Target, the ATP synthase epsilon chain from Clostridia: MIYVEKQSKLTIVTNDNKKVEEAVVSVVTESDEGKIEILPNHTKSIISTIPTVTTFISSDGKEKNLFTSSGIIYIDNNSIKFCCDSINWPEEIDLDRAKLAEERAKKRLSEKGNTDTERAKNALLRAKARIEIKKNI

Starting minibinder: SSAAEEDKRKMLAGLRFALARLEAMDLDNPTAHEARPITEQLDEIQDQYVLPKELDEVVDKLMRLVNNVDYPSKEAQDALKKIKRMIEEILAAN

Co-folded model of the target and the binder:
Amino acid sequence: MIYVEKQSKLTIVTNDNKKVEEAVVSVVTESDEGKIEILPNHTKSIISTIPTVTTFISSDGKEKNLFTSSGIIYIDNNSIKFCCDSINWPEEIDLDRAKLAEERAKKRLSEKGNTDTERAKNALLRAKARIEIKKNI
Amino acid sequence: SSAAEEDKRKMLAGLRFALARLEAMDLDNPTAHEARPITEQLDEIQDQYVLPKELDEVVDKLMRLVNNVDYPSKEAQDALKKIKRMIEEILAAN
Repeated sequence: MIYVEKQSKLTIVTNDNKKVEEAVVSVVTESDEGKIEILPNHTKSIISTIPTVTTFISSDGKEKNLFTSSGIIYIDNNSIKFCCDSINWPEEIDLDRAKLAEERAKKRLSEKGNTDTERAKNALLRAKARIEIKKNI
Repeated sequence: SSAAEEDKRKMLAGLRFALARLEAMDLDNPTAHEARPITEQLDEIQDQYVLPKELDEVVDKLMRLVNNVDYPSKEAQDALKKIKRMIEEILAAN
């Protein structure tokens, strides 16, 4: 018996015109409700994401890690479209700069100003995700 | 080094995008709705790149001044104008 492995088309686009297009067999990212895994034939969905390390497995079996900021994923007919504000491959990230961004976000969270809390939380998540992806390299 | 030069090019490209947005605004009468995308852009630039200290400090000040109000304060207007001037100077020097 011969299988043809099913796959999805992952398209990631950012506001500054960065783009990733890849055939994938899985994508793991994160919503405000927790980690989500998107496999081929996933139910049609629109998902809001938070900043995290997004991991996907290419159709050739290679695992790739990518920083993705807040965004929206549109899933339809084995098409995964991820629109987010920014992406970074691990080699593009400066660990010292990410640590400074973490300290800046923590300072904002310690200050009075409830209307900025969500921006500061997202900034903290961005910094932590950038640090996390660099820890394993 | 070529890695440091590439980082600088990426920072300058980010600053050009921020400047284009600032140039499209009427900075004498900005709305909070118009200012929030700029604060998000500058936040991402600060996350990724080392900015000159004075620019970094004015950006941090702007982030604290921009709240959920319909119109930015005069202090926020002044910070936006100062950020625009500093970005123009950085781009002109490079």

All structures and binding outcomes described here were predicted computationally rather than measured.

## Design 1: M63R

The predicted affinity conferred by M63R fell far below that of the starting design, which remained the current lead. M63, in the binder's third helix, had only grazed target D116 and R119, and with arginine there the binder could not be placed reliably on the target. Repulsion from target R119 may have outweighed any attraction to D116.

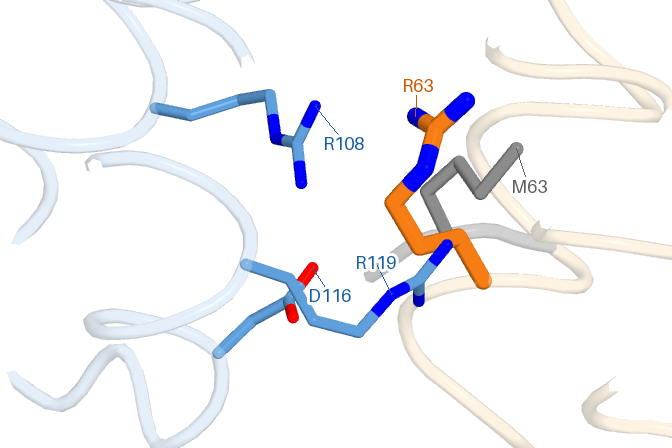
M63R near target R108, D116 and R119, with the old side chain in gray, the new one in orange and target residues in blue. These views use one predicted model apiece and draw its polar contacts as dashes; the text counts only contacts that most of the models share.

## Design 2: A32E+Q48E

Once A32E+Q48E was made, the binder was predicted to grip the target more loosely than the current lead, and the pair was dropped. Both positions lay in the binder's second helix. A32 had made no consistent contact, whereas Q48 had hydrogen-bonded to target N88 and rested against R130. The variant had no dependable binding mode. Losing the glutamine amide may have disturbed the bond to N88, but neither mutation was tested alone.

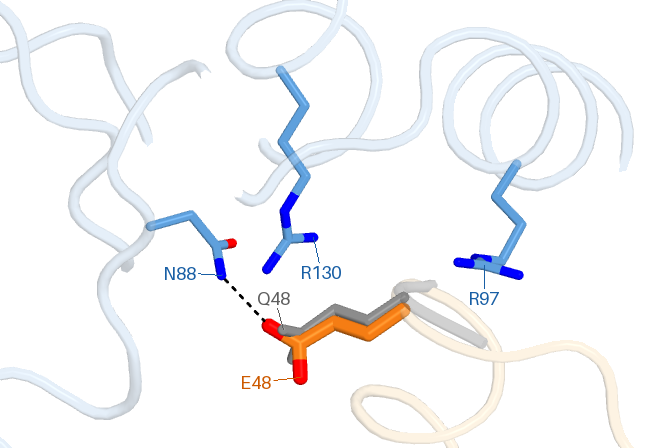
Q48E with target N88, R97 and R130.

## Design 3: K10R

For K10R, predicted binding to the target was lower, so lysine stayed. K10, in the binder's first helix, had only brushed target E92, and the arginine variant gave no trustworthy complex. The swap preserved the positive charge, and so marginal a contact did not explain the loss.

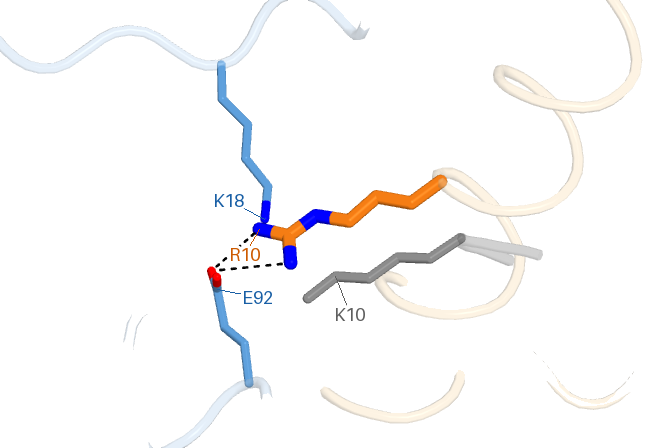
K10R beside target K18 and E92.

## Design 4: E44D+N67A

Variant E44D+N67A behaved as an improved binder in the prediction and became the current lead. In the second helix, D44 kept the glutamate's hydrogen bond to target S86, its packing against R126 and its salt bridges with R126 and R130. In the loop after the third helix, N67 had skimmed target T115 and D116, while A67 settled against D116.

Elsewhere, binder F17 gained packing against target N15, and binder E40 and D43 formed salt bridges with target R126 and R104, respectively. Binder D47 lost its bridge to target R130. The shorter side chains may have allowed a closer fit, although the gain could not be assigned to either mutation.

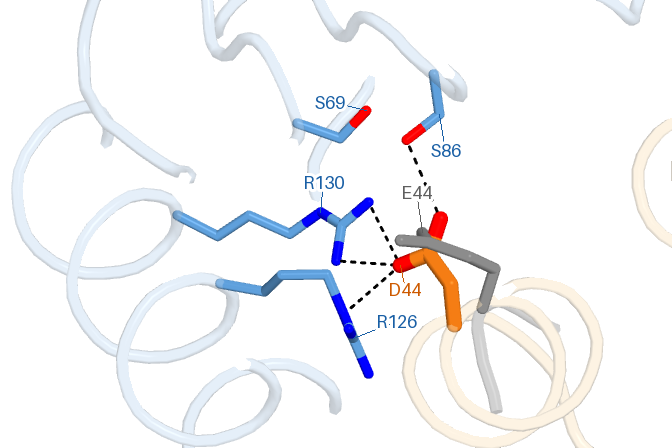
E44D among target S69, S86, R126 and R130.

## Design 5: E40R

The computed affinity with E40R trailed that of the current lead by a wide margin, and glutamate was retained. E40, in the binder's second helix, had formed a salt bridge with target R126. No reliable complex emerged after the charge reversal, which probably turned that attraction into repulsion on a surface already rich in arginine.

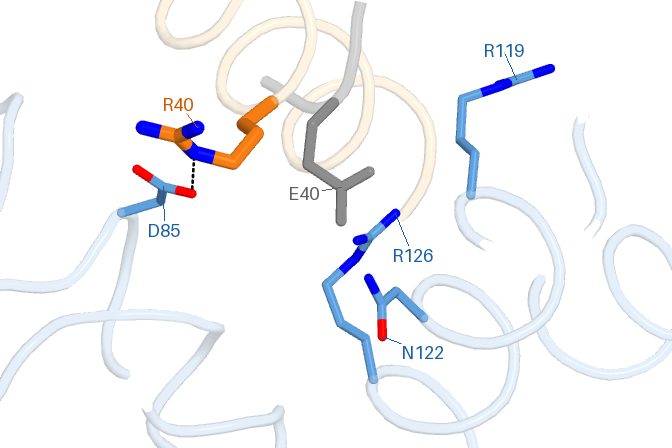
E40R near target D85, R119, N122 and R126.

## Design 6: Q48Y+M63Q

With Q48Y+M63Q in place, the binder was expected to hold the target far more loosely than the current lead, and neither mutation was kept. Binder Q48 had hydrogen-bonded to target N88 and lain against R130, while binder M63 had leaned on target R119. The variant's placement was uncertain. A rigid tyrosine ring might have fitted poorly where the slimmer amide had sat, but its effect could not be separated from that of M63Q.

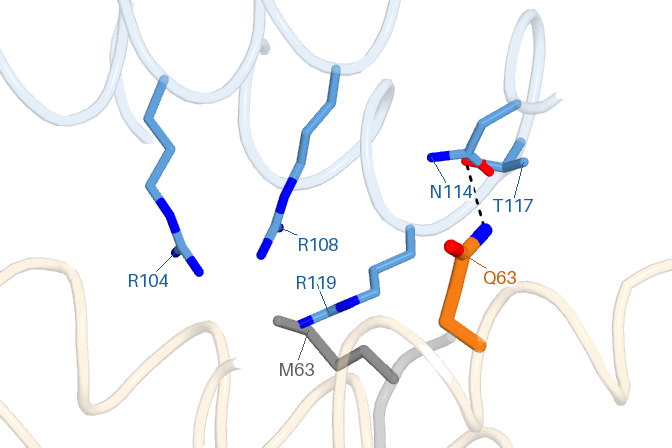
M63Q with target R104, R108, N114, T117 and R119.

## Design 7: D44V

For D44V, modelled binding was much lower, leaving the current lead unchanged. Binder D44 had hydrogen-bonded to target S86 and paired with R126 and R130, and without it no convincing bound arrangement was found. Valine's side chain offered neither charge nor hydrogen bonding, which suggested that this polar site depended on the carboxylate.

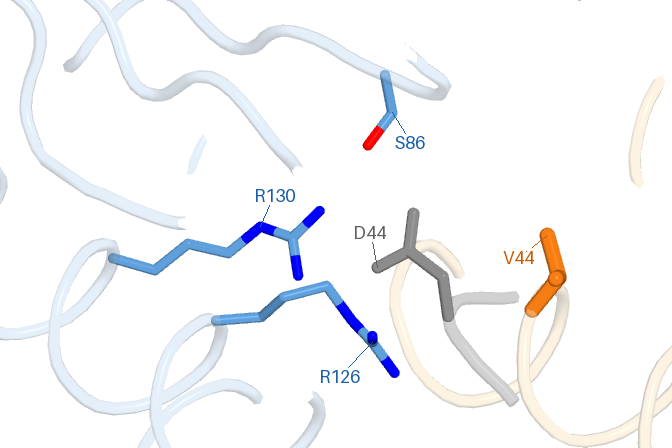
D44V facing target S86, R126 and R130.

## Design 8: D44V+Q46V

Variant D44V+Q46V was predicted to be a severely compromised binder relative to the current lead and was set aside. Besides removing the D44 carboxylate, it replaced Q46 in the second helix, which had made a hydrogen bond to target R104 and a backbone hydrogen bond with R97. Again the binder could not be positioned with confidence. D44V alone had already caused a large loss, so this design revealed little about Q46V.

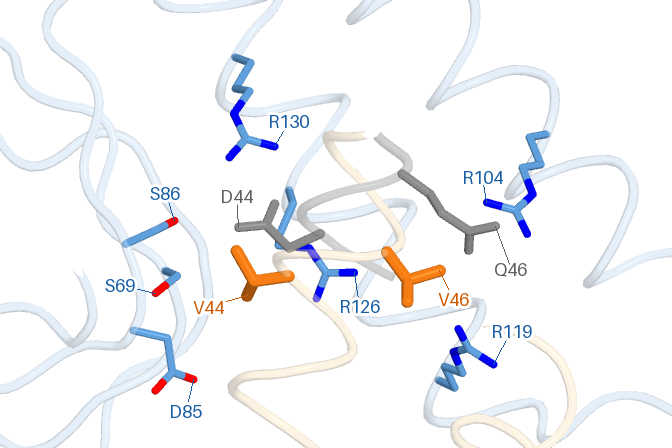
D44V+Q46V with nearby target residues, including S86, R104, R126 and R130.

## Design 9: V50G

The predicted affinity conferred by V50G far exceeded that of the current lead, and the mutation was carried forward with E44D+N67A. V50, in the loop after the binder's second helix, had packed against target R97, which glycine hardly touched.

New salt bridges joined binder D7 to target R97 and binder R36 to target D116, and binder E40 came to rest against target R119. Binder Q46 gave up its hydrogen bonds to target R97 and R104, and binder D60 lost its bridge to R104. Removing the branched side chain may have freed the loop or given R97 room to reach D7, trading a nonpolar contact for a charge pair.

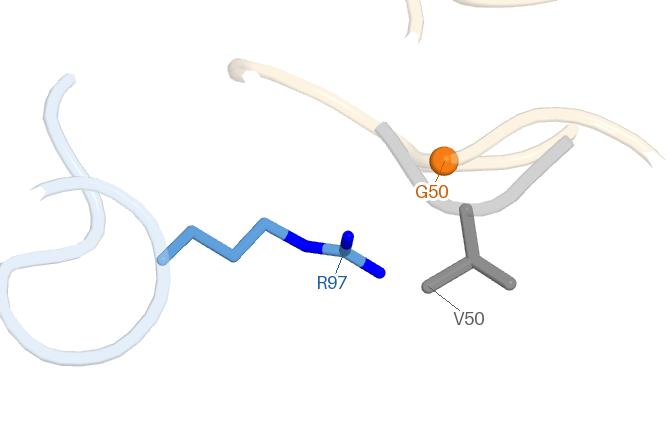
V50G beside target R97.

## Design 10: E40T

Once E40T was introduced, the modelled grip was looser than that of the current lead, so E40 stayed. The glutamate had packed against target R119 and formed a salt bridge with R126, whereas threonine made only glancing contact with D85, R119 and R126. The bridge from binder R36 to target D116 also disappeared, as did the backbone hydrogen bond between binder R64 and target N114. Together with E40R, this pointed to a need for a negative charge able to reach R126.

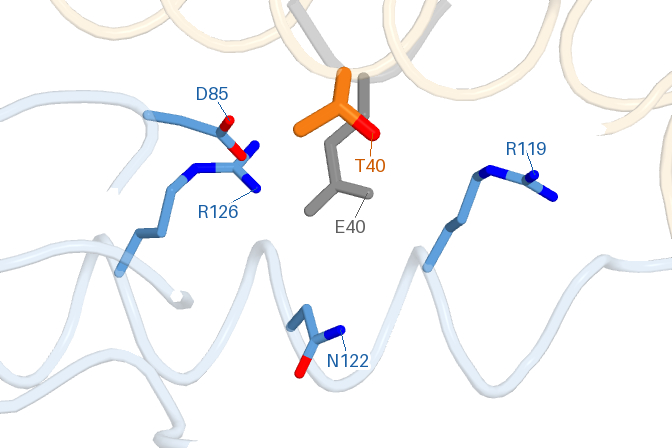
E40T near target D85, R119, N122 and R126.

## Design 11: M63G

For M63G, computed binding was higher, and the mutation became part of the current lead. Binder M63 had by then been lying against target R108, while glycine only brushed D116 and R119. Binder D43 and D60 each gained a salt bridge with target R119. In exchange, binder E40 stopped packing against R119, and the bridges from binder R36 to target D116 and from binder D43 to target R104 were lost.

Removing the methionine plausibly let R119 approach the binder's acids. That reading also fitted M63R, which had put both bulk and positive charge in this space.

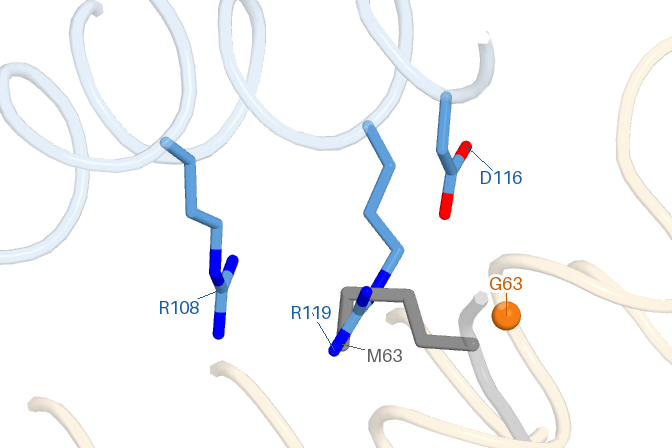
M63G with target R108, D116 and R119.

## Design 12: D47Y

Variant D47Y was modelled as a much weaker binder than the current lead and was not kept. D47, in the second helix, had sat against target A101 and formed salt bridges with R104 and R126. Tyrosine lay across target R97, A98, A101 and R130, but the bridges were gone, along with the backbone hydrogen bond between binder Y49 and target R97. Broader packing apparently could not replace charge pairing.

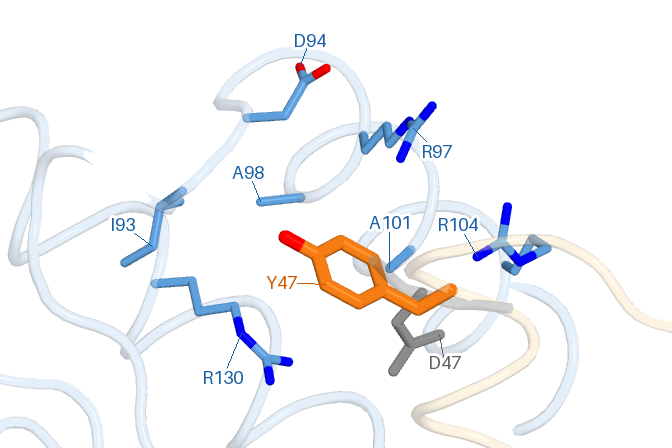
D47Y with surrounding target residues, including R97, A98, A101, R104 and R130.

## Design 13: F17R+Y49F

The expected affinity with F17R+Y49F roughly equalled that of the current lead, which stayed in place. In the binder's first helix, R17 rested against target D16 as phenylalanine had, without forming a salt bridge. At the end of the second helix, F49 preserved the backbone hydrogen bond with target R97. Unless opposing effects cancelled, neither the ring of F17 nor the hydroxyl of Y49 appeared essential.

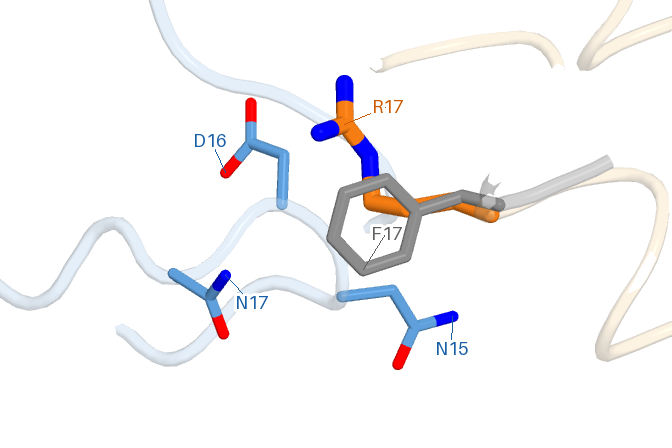
F17R beside target N15, D16 and N17.

## Design 14: D44Q

After D44Q, the binder was predicted to grip far less tightly than the current lead, and aspartate was retained. Glutamine kept the hydrogen bond to target S86 and the packing against R126, and added a hydrogen bond to D85, but lost the salt bridges with R126 and R130. Binder D47 picked up a bridge to target R130 while leaving A101, and binder Y49 lost its backbone bond with target R97.

Glutamate and aspartate had both supported this site, whereas valine and glutamine had not, so negative charge seemed to matter more than polarity alone.

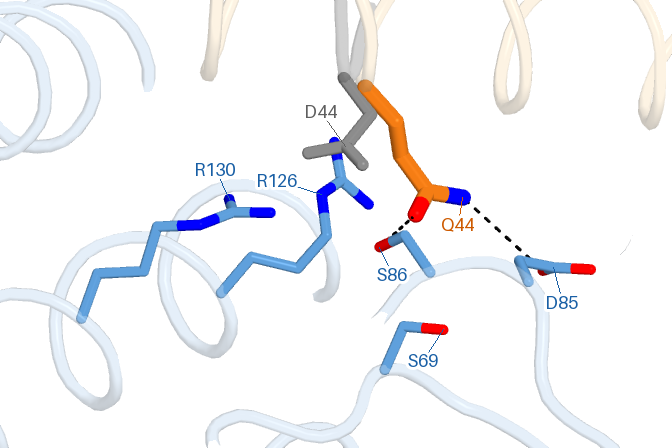
D44Q among target S69, D85, S86, R126 and R130.

## Design 15: G50N

For G50N, predicted binding held about steady, and the current lead kept its glycine. Asparagine hydrogen-bonded to target R97, which glycine had scarcely contacted, but the backbone bond between binder Y49 and R97 was lost. One interaction may simply have replaced the other. Both residues could adopt loop conformations unfavorable to valine, a possible reason why either suited this position.

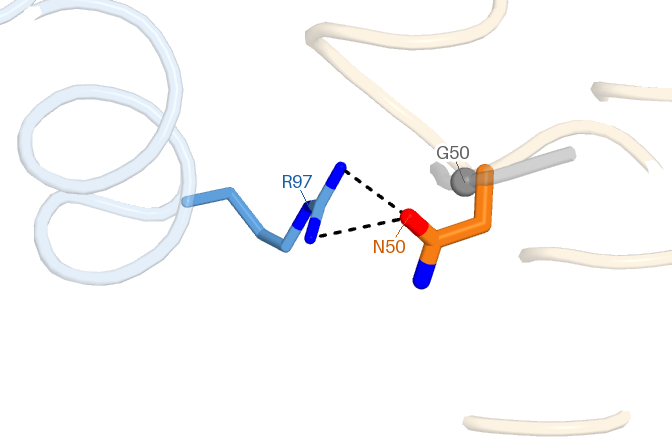
G50N next to target R97.

## Design 16: D47W+R64W

Variant D47W+R64W behaved as a heavily compromised binder in the prediction and did not replace the current lead. W47 spread over target R97, A98, A101 and R130, without aspartate's salt bridges to R104 and R126. In the third helix, R64 had made a backbone hydrogen bond with target D116, whereas W64 found no lasting contact.

Binder F17 also left target D16, and backbone-mediated bonds from binder Y49 to target R97 and from binder N68 to target T115 were lost. The resemblance to D47Y implicated the missing charge at position 47, though R64W may have contributed.

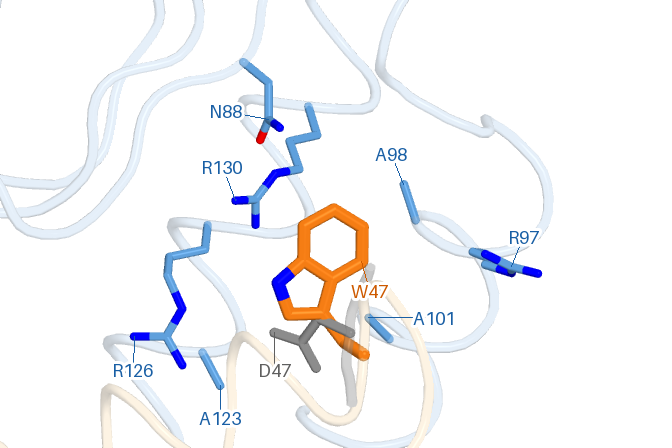
D47W with nearby target residues, including R97, A98, A101, R126 and R130.

## Design 17: D47W+A67Y

The modelled affinity conferred by D47W+A67Y lagged far behind that of the current lead, and both mutations were discarded. W47 kept only the packing against target A101, again giving up the bridges to R104 and R126. Binder Y67 lay against target E118 and R119 instead of D116. Binder F17 and Y49 lost their respective contacts with target D16 and R97. The result was consistent with a need for an acid at position 47, but left the effect of A67Y unresolved.

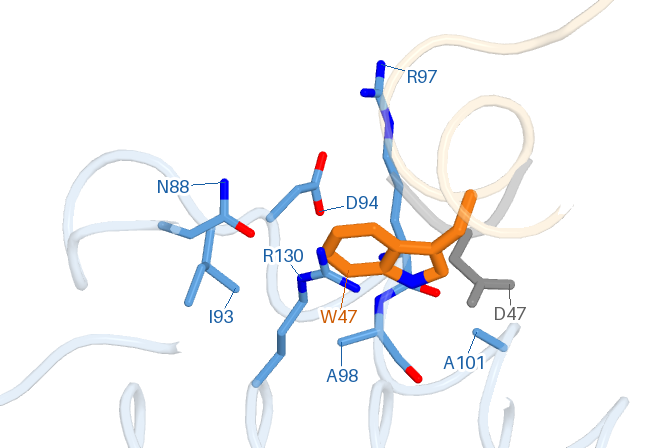
D47W amid target residues including N88, R97, A101 and R130.

## Design 18: D43P+A67Q

Once D43P+A67Q was made, the computed grip was far looser than that of the current lead, and the pair was rejected. D43, in the second helix, had formed salt bridges with target R108 and R119, while proline merely grazed R126. Binder Q67 exchanged alanine's packing against target D116 for faint contact with T115, D116 and R119.

Binder R64 gained packing against target D116, but binder E40 ended up near the like-charged target D85. Binder D44 no longer packed against target R126, and binder N68 lost its bond to the backbone of target T115. Proline probably distorted the helix as well as removing a charge, although neither mutation was isolated.

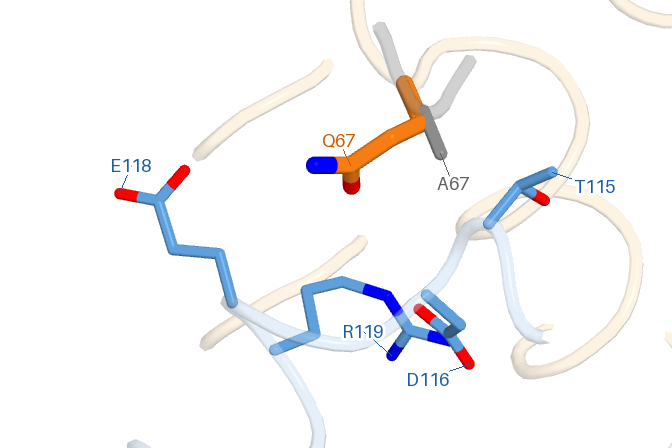
A67Q near target T115, D116, E118 and R119.

## Final design and target preferences

Design 11, carrying E44D+V50G+M63G+N67A, ranked best overall. It had a confidently modelled interface and was predicted to bind far better than the starting design.

Final sequence: SSAAEEDKRKMLAGLRFALARLEAMDLDNPTAHEARPITEQLDDIQDQYGLPKELDEVVDKLGRLVANVDYPSKEAQDALKKIKRMIEEILAAN

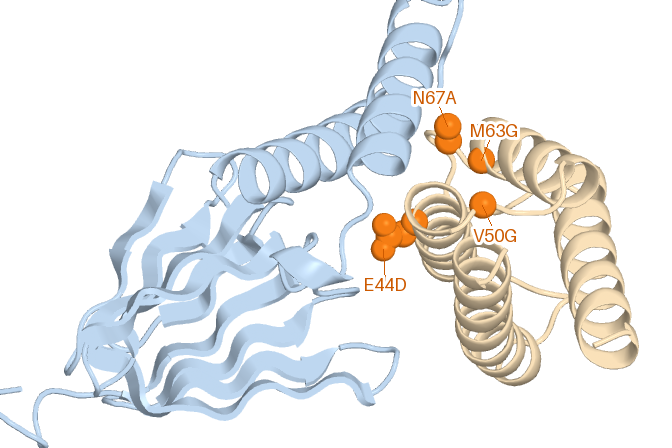
The whole final complex, with the target in pale blue, the binder in pale orange and side chains that differ from the start as orange spheres.

The predictions favored an acidic face on the binder's second helix, set against the target's cluster of arginines. Binder E40 paired with target R126, D43 with target R108 and R119, D44 with target R126 and R130, and D47 with target R104 and R126. Beside them, binder Q46 packed against target R104, and binder Q48 offered a neutral amide to target N88. From the flanking helices, binder D7 and D60 reached target R97 and R119, respectively, although D7 also sat near the like-charged target D94.

Around this core, the predictions favored small binder residues: glycine or asparagine at 50, glycine at 63 and, less certainly because it was never tested alone, alanine at 67. Positions 17 and 49 tolerated the one paired change tried. The predictions argued against removing the acids at 40, 44 or 47, placing arginine at 10, 40 or 63 and, on evidence from paired mutations only, putting proline at 43 or replacing Q48. At the central acidic positions, neither extra aromatic packing nor an added neutral hydrogen bond made up for lost salt bridges in predicted binding.